Designing a nanobody against an MDMPI C-terminal domain-containing protein

The target is an MDMPI C-terminal domain-containing protein from Thermomonosporaceae, possibly just one domain of it.

Target sequence: MDDGRTPELRLAALAAHLSARRLDVGLDSRGLRVRKAQAKGHVEDTISCRVRPEDGGRLWYFTSGGEPIAPADRVTDAAVFVLGHLAGEGR

The binder is a nanobody of 118 residues, numbered sequentially along the chain.

Starting sequence: QVQLQESGGGLVQAGGSLRLSCAGSGRIFSKLDMAWFRQAPGKEREFVSSILMSDPSRVYRDSVKGRFTIARDNAANAVYLQMNSLKPEDTAVYYCAAETFNGQPKYWGQGTQVTVSS

Backbone model:
């Protein structure tokens, strides 16, 4: 099942795009931590990547709360979603 | 089509340095995000570092931050990985990878062996 297109590879791709958008990212075995500084404190989430059975078994990114973000082959869409997600996290 | 070829691997003592090079070909090379991965014997391939084509944002796995530096030379169609303060746990085959704008991993090199002895 697992090959060179593993969840870790997909998380690394997303990390690069989020870092380009000035988010603070960290990548380890727990997932992709993403943080955005605010005037006081910060907002953050940990993004995971896993198979989504409801979508034919394609890899997807998910928020820490389990909300589907985007298919893992749509990294730019995922990055935009994460930005919006962090901007609205207090709501 | 893009072809990638790594070079610069070898045997080095702990604390030493190596510089890996990834030479690319093809018309769209400058439009690709570039990354380094590594695979140690008996372990899964893991992300090391990446650099975006349009904005030089650089991402490093936590265990190599401060020791490794990724750089890009678009005039040479090349990406480099400067590895300093090498440790035995950095021993692996290092792979260069290029991803399309949509983030799919499309191109891999054949790898270059890095061996760090204590």
């Amino acid at each position: 099942m697992d090959d060179g297109r593993t969840p870790e590879l997909r998380l690394a791709a997303l990390a690069a795009h989020l870092s380009a958008r000035r988010l603070d990212v960290g990548l380890d075995s727990r997932g992709l931590r993403v943080r955005k500084a605010q005037a006081k404190g910060h907002v953050e989430d940990t993004i995971s990547c896993r198979v989504r059975p409801e979508d034919g078994g394609r890899l997807w990114y998910f928020t820490s709360g389990g909300e589907p973000i985007a298919p893992a082959d749509r990294v730019t869409d995922a990055a935009v979603f994460v930005l919006g997600h962090l901007a609205g996290e207090g709501r | 089509q893009v072809q990638l070829q790594e070079s610069g691997g070898g045997l080095v003592q702990a604390g030493g340095s190596l510089r890996l090079s990834c030479a690319g070909s093809g018309r769209i090379f400058s439009k690709l995000d570039m990354a380094w991965f590594r695979q140690a014997p008996g372990k899964e391939r893991e992300f090391v570092s990446s650099i975006l084509m349009s904005d030089p944002s650089r991402v490093y796995r936590d265990s190599v931050k401060g020791r490794f530096t990724i750089a890009r030379d678009n005039a040479a169609n090349a990406v480099y990985l400067q590895m300093n303060s090498l440790k035995p746990e950095d021993t692996a085959v290092y792979y260069c990878a290029a991803e399309t704008f949509n983030g799919q991993p499309k191109y891999w090199g054949q790898g270059t062996q890095v061996t760090v002895s204590s």

The site on the target spans a helical stretch from T6 to A20, strand residues V25 to D28 and R33, and nearby loop residues such as R5. All structures and binding effects here are computed estimates that only experiments could confirm. Every substitution is in the binder, which at the start has no reliably modelled position on the target.

1. If we introduce V59F in CDR2, should we expect the binder to improve? No, expect a decline. Neither the valine version nor the larger, aromatic mutant docks convincingly, so contacts cannot explain the loss.

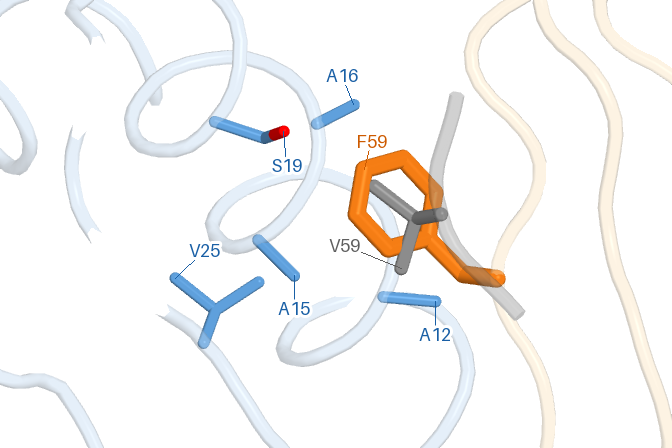
V59F near target A12, A15 and A16, with the old side chain gray, the new one orange and target residues blue. Each close-up shows one of several predicted models, with close polar atoms joined by dashes; the description keeps to bonds found in a majority of the models.

2. Compared with the best design so far, does N102R in CDR3 improve predicted binding? No, binding is on a par. The long, positive arginine finds no consistent partner on the target, and the starting design stays.

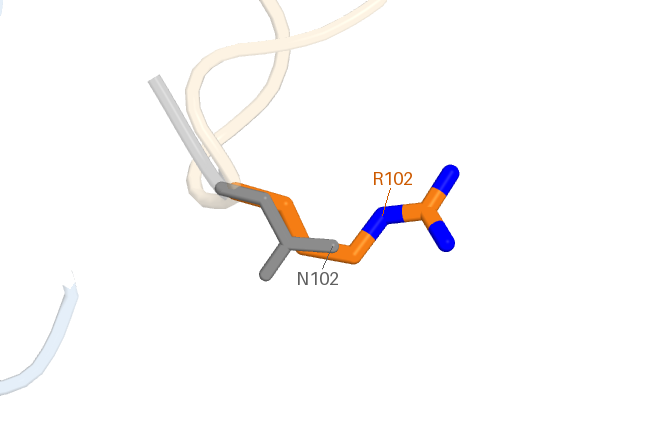
N102R, with the old binder laid onto the new pose and no target residue close enough to draw.

3. Does S57D in CDR2 give better predicted affinity? No, poorer affinity. It adds a negative charge, but with the binder's placement uncertain before and after, the cause is unclear.

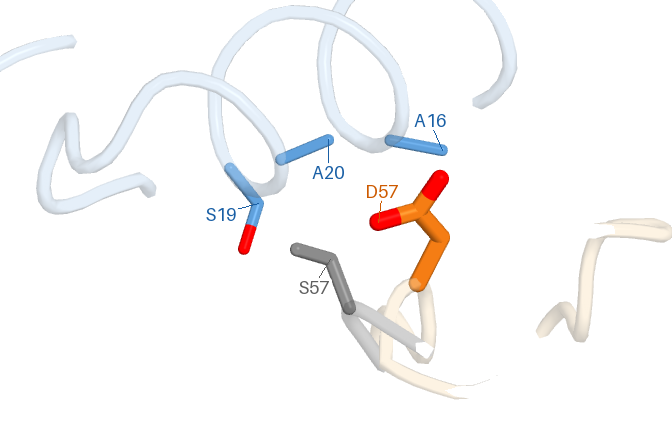
S57D near target A16, S19 and A20.

4. Consider D33L in CDR1. Does it raise, lower or preserve modelled binding? It preserves it. Replacing the charged aspartate, leucine rests against target A13 and A16. This sensible nonpolar pairing brings no clear gain and is not kept.

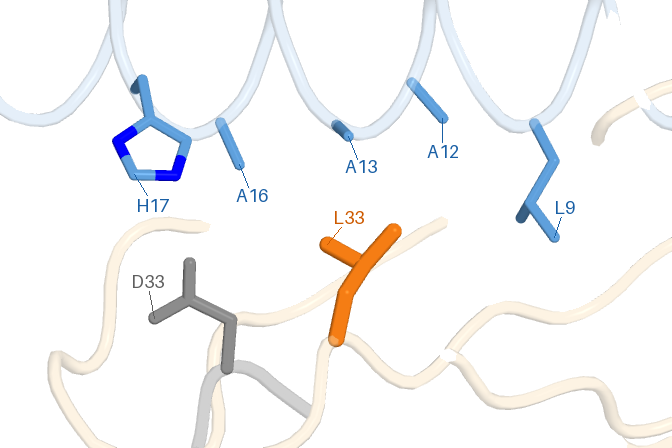
D33L near target A13, A16 and H17.

5. Would D33S count as an affinity-maturing change? No, predicted affinity stays flat. The small, polar serine makes no lasting contact. Since aspartate, leucine and serine fare alike, position 33 seems to matter little in the starting design.

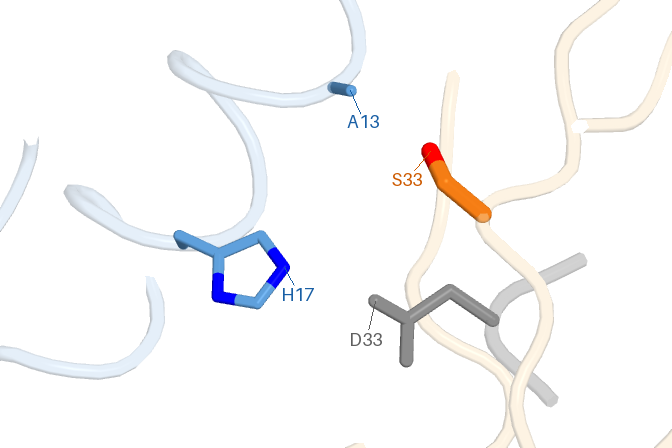
D33S near target A13 and H17.

6. Should we expect an improvement from V59R? No, expect a decline. With a long, charged side chain at this CDR2 position, the binder still lacks a trustworthy placement, leaving no contacts to interpret.

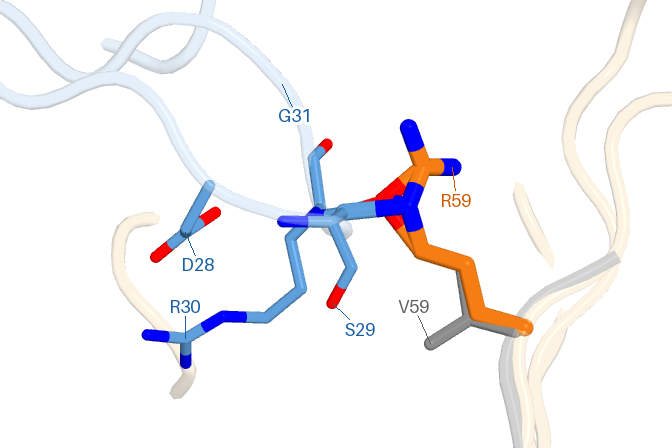
V59R near target D28, S29 and R30, with the old binder laid onto the new pose.

7. Does the S50D version, altered in CDR2, bind better in the model? No, binding declines. A carboxylate replaces a small hydroxyl, but neither version docks reliably enough to show why that hurts. The starting design remains the best so far.

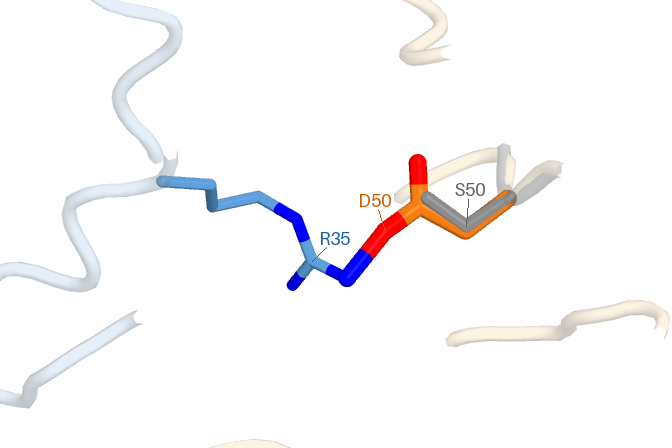
S50D near target R35, with the old binder laid onto the new pose.

8. Does G103R in CDR3 give better computed affinity? No, about equal affinity. Trading flexible glycine for bulky arginine leaves the binding position unresolved, and the substitution is dropped.

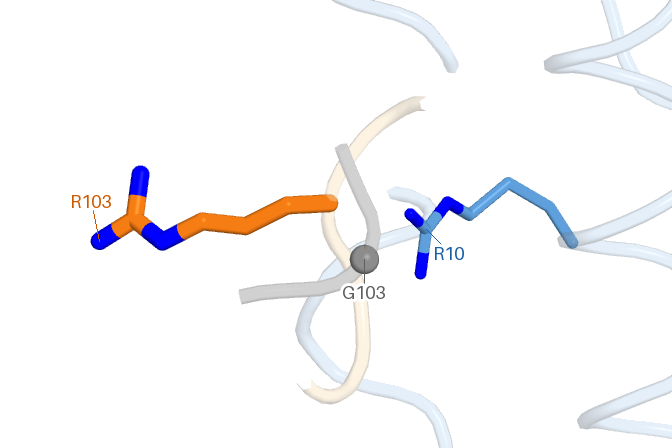
G103R near target R10, with the old binder laid onto the new pose.

9. Consider L52F in CDR2. Does it raise, lower or preserve predicted binding? It raises it greatly. Where the leucine version had no dependable placement, phenylalanine lies against target A12 and A13. Their short methyl side chains probably leave an open, nonpolar patch that a flat ring can cover. This mutant becomes the best design so far.

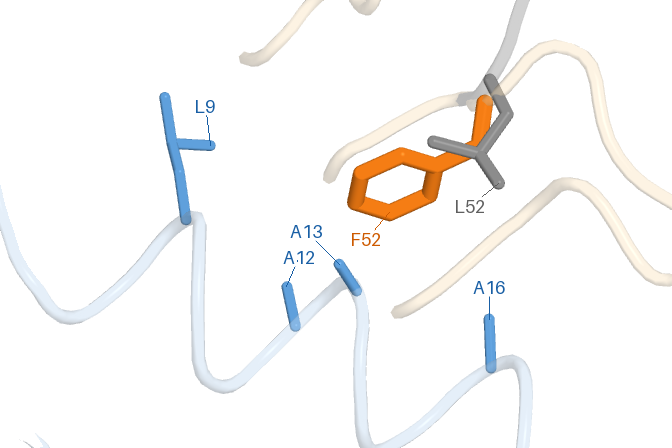
L52F near target L9, A12, A13 and A16.

10. Would adding S50Y mature affinity? No, it sharply erodes predicted affinity. Serine only grazes target L9 and A12, while tyrosine presses against L9, A12, A13 and A16. Binder F52 loses A12 and A13 and meets H17 instead. Binder F47 loses L9, although it gains a backbone hydrogen bond to target E8, and binder V59 reaches A15. The tyrosine appears to crowd F52 off its patch.

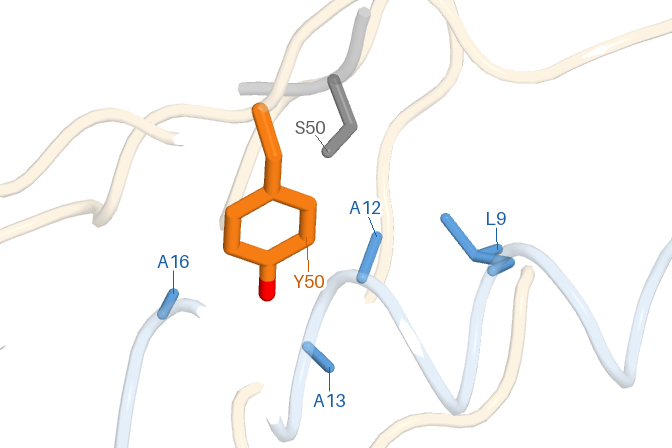
S50Y near target L9, A12, A13 and A16.

11. If we introduce S50W instead, should we expect an improvement? No, expect a steep decline. Serine's light touch on target L9 and A12 gives way to a binder that no longer docks convincingly. All three replacements tried here are larger than serine and fare worse, suggesting that space is tight.

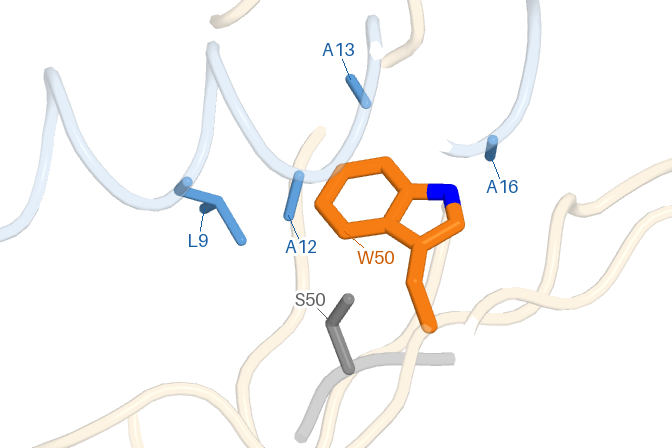
S50W near target L9, A12, A13 and A16.

12. Against the best design so far, does V59M improve modelled binding? No, binding declines. Valine sits against target A12 and A16. The longer methionine keeps both and adds A15 and L27, but binder F47 loses target L9. The extra reach may disturb neighbouring packing.

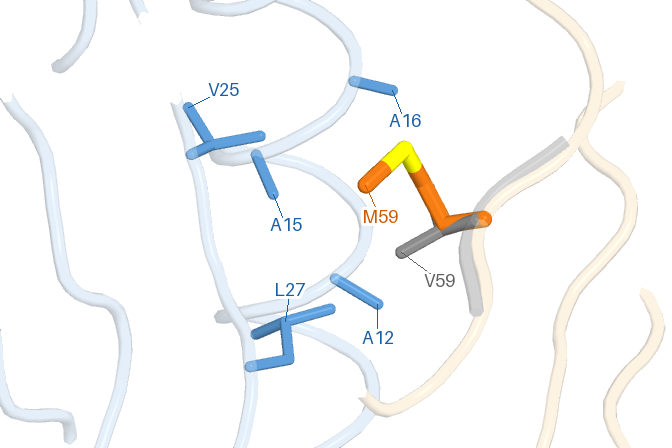
V59M near target A12, A15, A16 and L27.

13. Does F52W give better predicted affinity? No, much poorer affinity. Phenylalanine's contacts with target A12 and A13 give way to an uncertain placement of the whole binder. Tryptophan's double ring may be too large for the patch, so F52 stays.

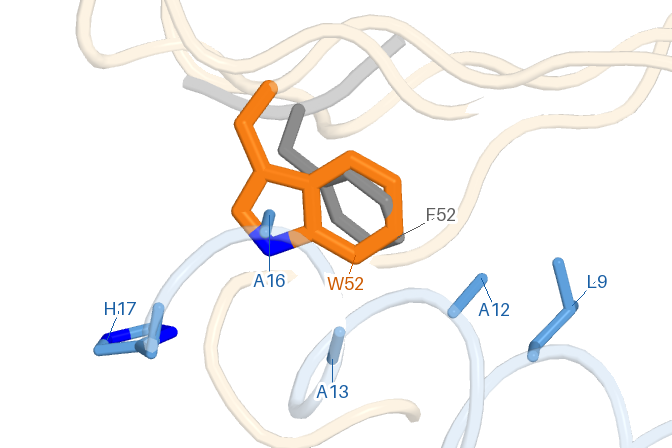
F52W near target L9, A12, A13 and H17.

14. Consider P105V in CDR3. Does it raise, lower or preserve computed binding? It raises it. Proline has no stable contact, whereas valine touches target T6 and forms a backbone-to-backbone hydrogen bond with G4. Unlike proline, valine has a backbone NH and allows the chain more freedom, either of which could help. The best design so far is now L52F/P105V.

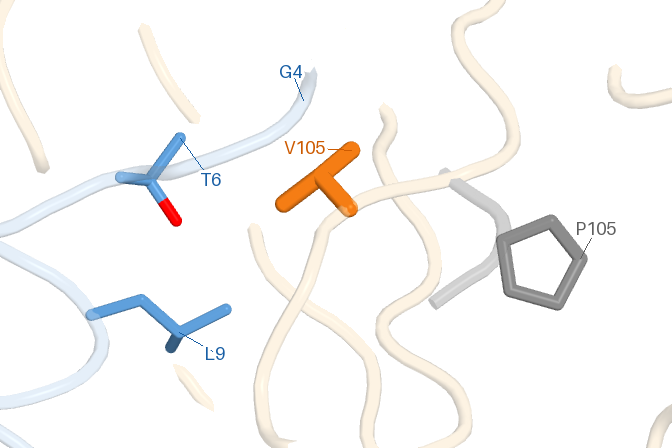
P105V near target G4, T6 and L9, with the old binder laid onto the new pose.

15. Would F101G in CDR3 be an affinity-maturing change? No, predicted affinity stays flat. Phenylalanine has no regular partner, and glycine gains a backbone hydrogen bond to target R10. The ring seems dispensable, but the new bond brings no net benefit, and the substitution is not kept.

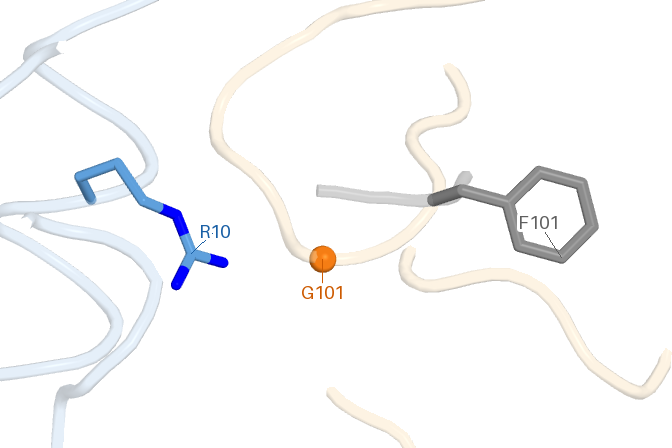
F101G near target R10, with the old binder laid onto the new pose.

16. If we introduce E99A in CDR3, should we expect the binder to improve? Yes, improvement is expected. Glutamate contacts target L9 and forms a salt bridge with R10, while alanine merely brushes L9. Elsewhere, binder F37 shifts from target T6 to R5, and binder R45 and V105 gain backbone hydrogen bonds to R5 and T6, respectively. Removing a bulky, charged group beside L9 may let the binder settle more favorably, outweighing the lost bridge. E99A is carried forward.

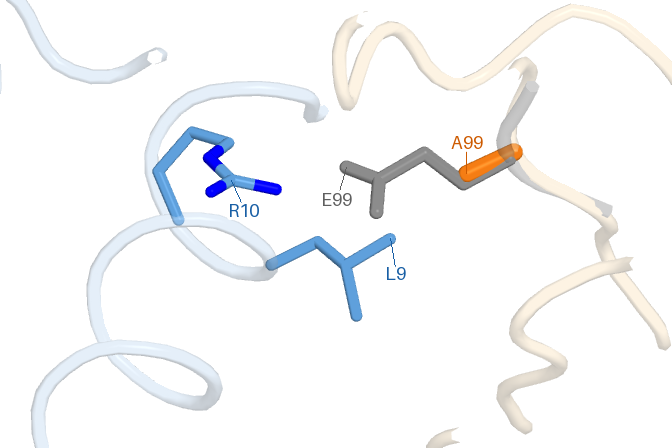
E99A near target L9 and R10.

17. Compared with the best design so far, does V59I improve predicted binding? No, binding declines sharply. Isoleucine keeps valine's contacts with target A12 and A16 and adds A15, while binder F52 also reaches A16. These gains do not explain the loss, though every larger residue tried at 59 fares worse, hinting at a strict size limit.

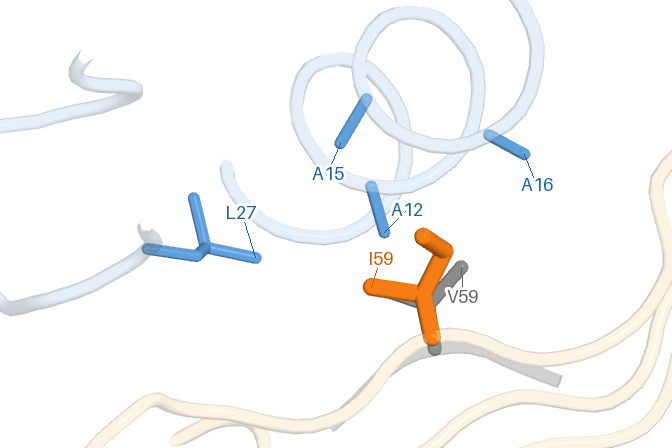
V59I near target A12, A15, A16 and L27.

18. Does F52Y give better modelled affinity? No, far poorer affinity. Phenylalanine covers target L9, A12 and A13. Tyrosine keeps only A13 and hydrogen-bonds to its backbone. Binder N102 gains a backbone hydrogen bond to target R10, but binder P56 loses A20 and V105 loses L9. Accommodating the hydroxyl seems to pull the interface away from its nonpolar fit.

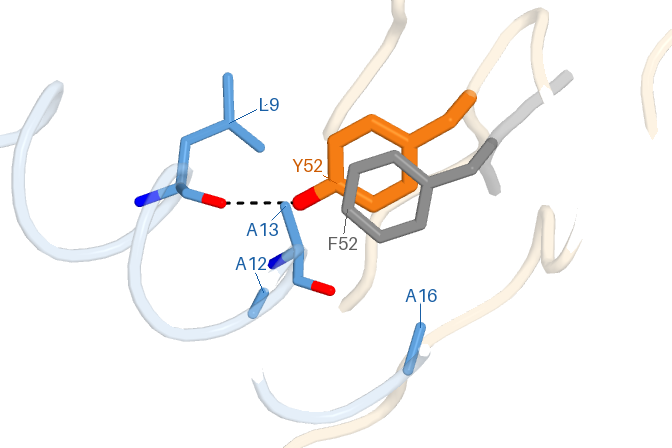
F52Y near target L9, A12, A13 and A16.

The best design overall is L52F/E99A/P105V. It is predicted to bind far better than the start, with a confidently modelled interface.

Final sequence: QVQLQESGGGLVQAGGSLRLSCAGSGRIFSKLDMAWFRQAPGKEREFVSSIFMSDPSRVYRDSVKGRFTIARDNAANAVYLQMNSLKPEDTAVYYCAAATFNGQVKYWGQGTQVTVSS

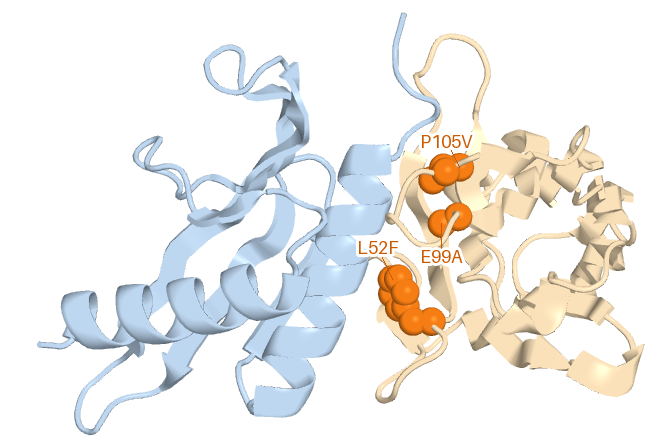
The final complex, with the target pale blue, the binder pale orange and the side chains that differ from the start as orange spheres.

The predictions favor a close, nonpolar fit to the target's alanine-rich helix. Binder F52 covers L9, A12 and A13, and phenylalanine outperforms leucine, tryptophan and tyrosine there. Compact V59 meets A12 and A16, P56 meets A16 and A20, and position 50 does best as a small serine. In CDR3, they favor alanine over glutamate at 99, and valine over proline at 105, where it touches target L9 and makes a backbone hydrogen bond to T6.

The binder's framework supplies the rest of the modelled interface, though no substitution tests it. F37, R45 and W108 surround target R5, which forms a salt bridge with binder E44. F47 lies against target E8, A12 and L27. Binder D62 hydrogen-bonds to the backbone of target L27 and pairs with R33, despite the like charge of target D28 nearby.

The predictions argue against added bulk or charge at binder positions 50 and 59, a larger or hydroxyl-bearing ring at 52, and aspartate at 57. They do not reward extra contacts for their own sake, particularly those that displace F52 from the helix.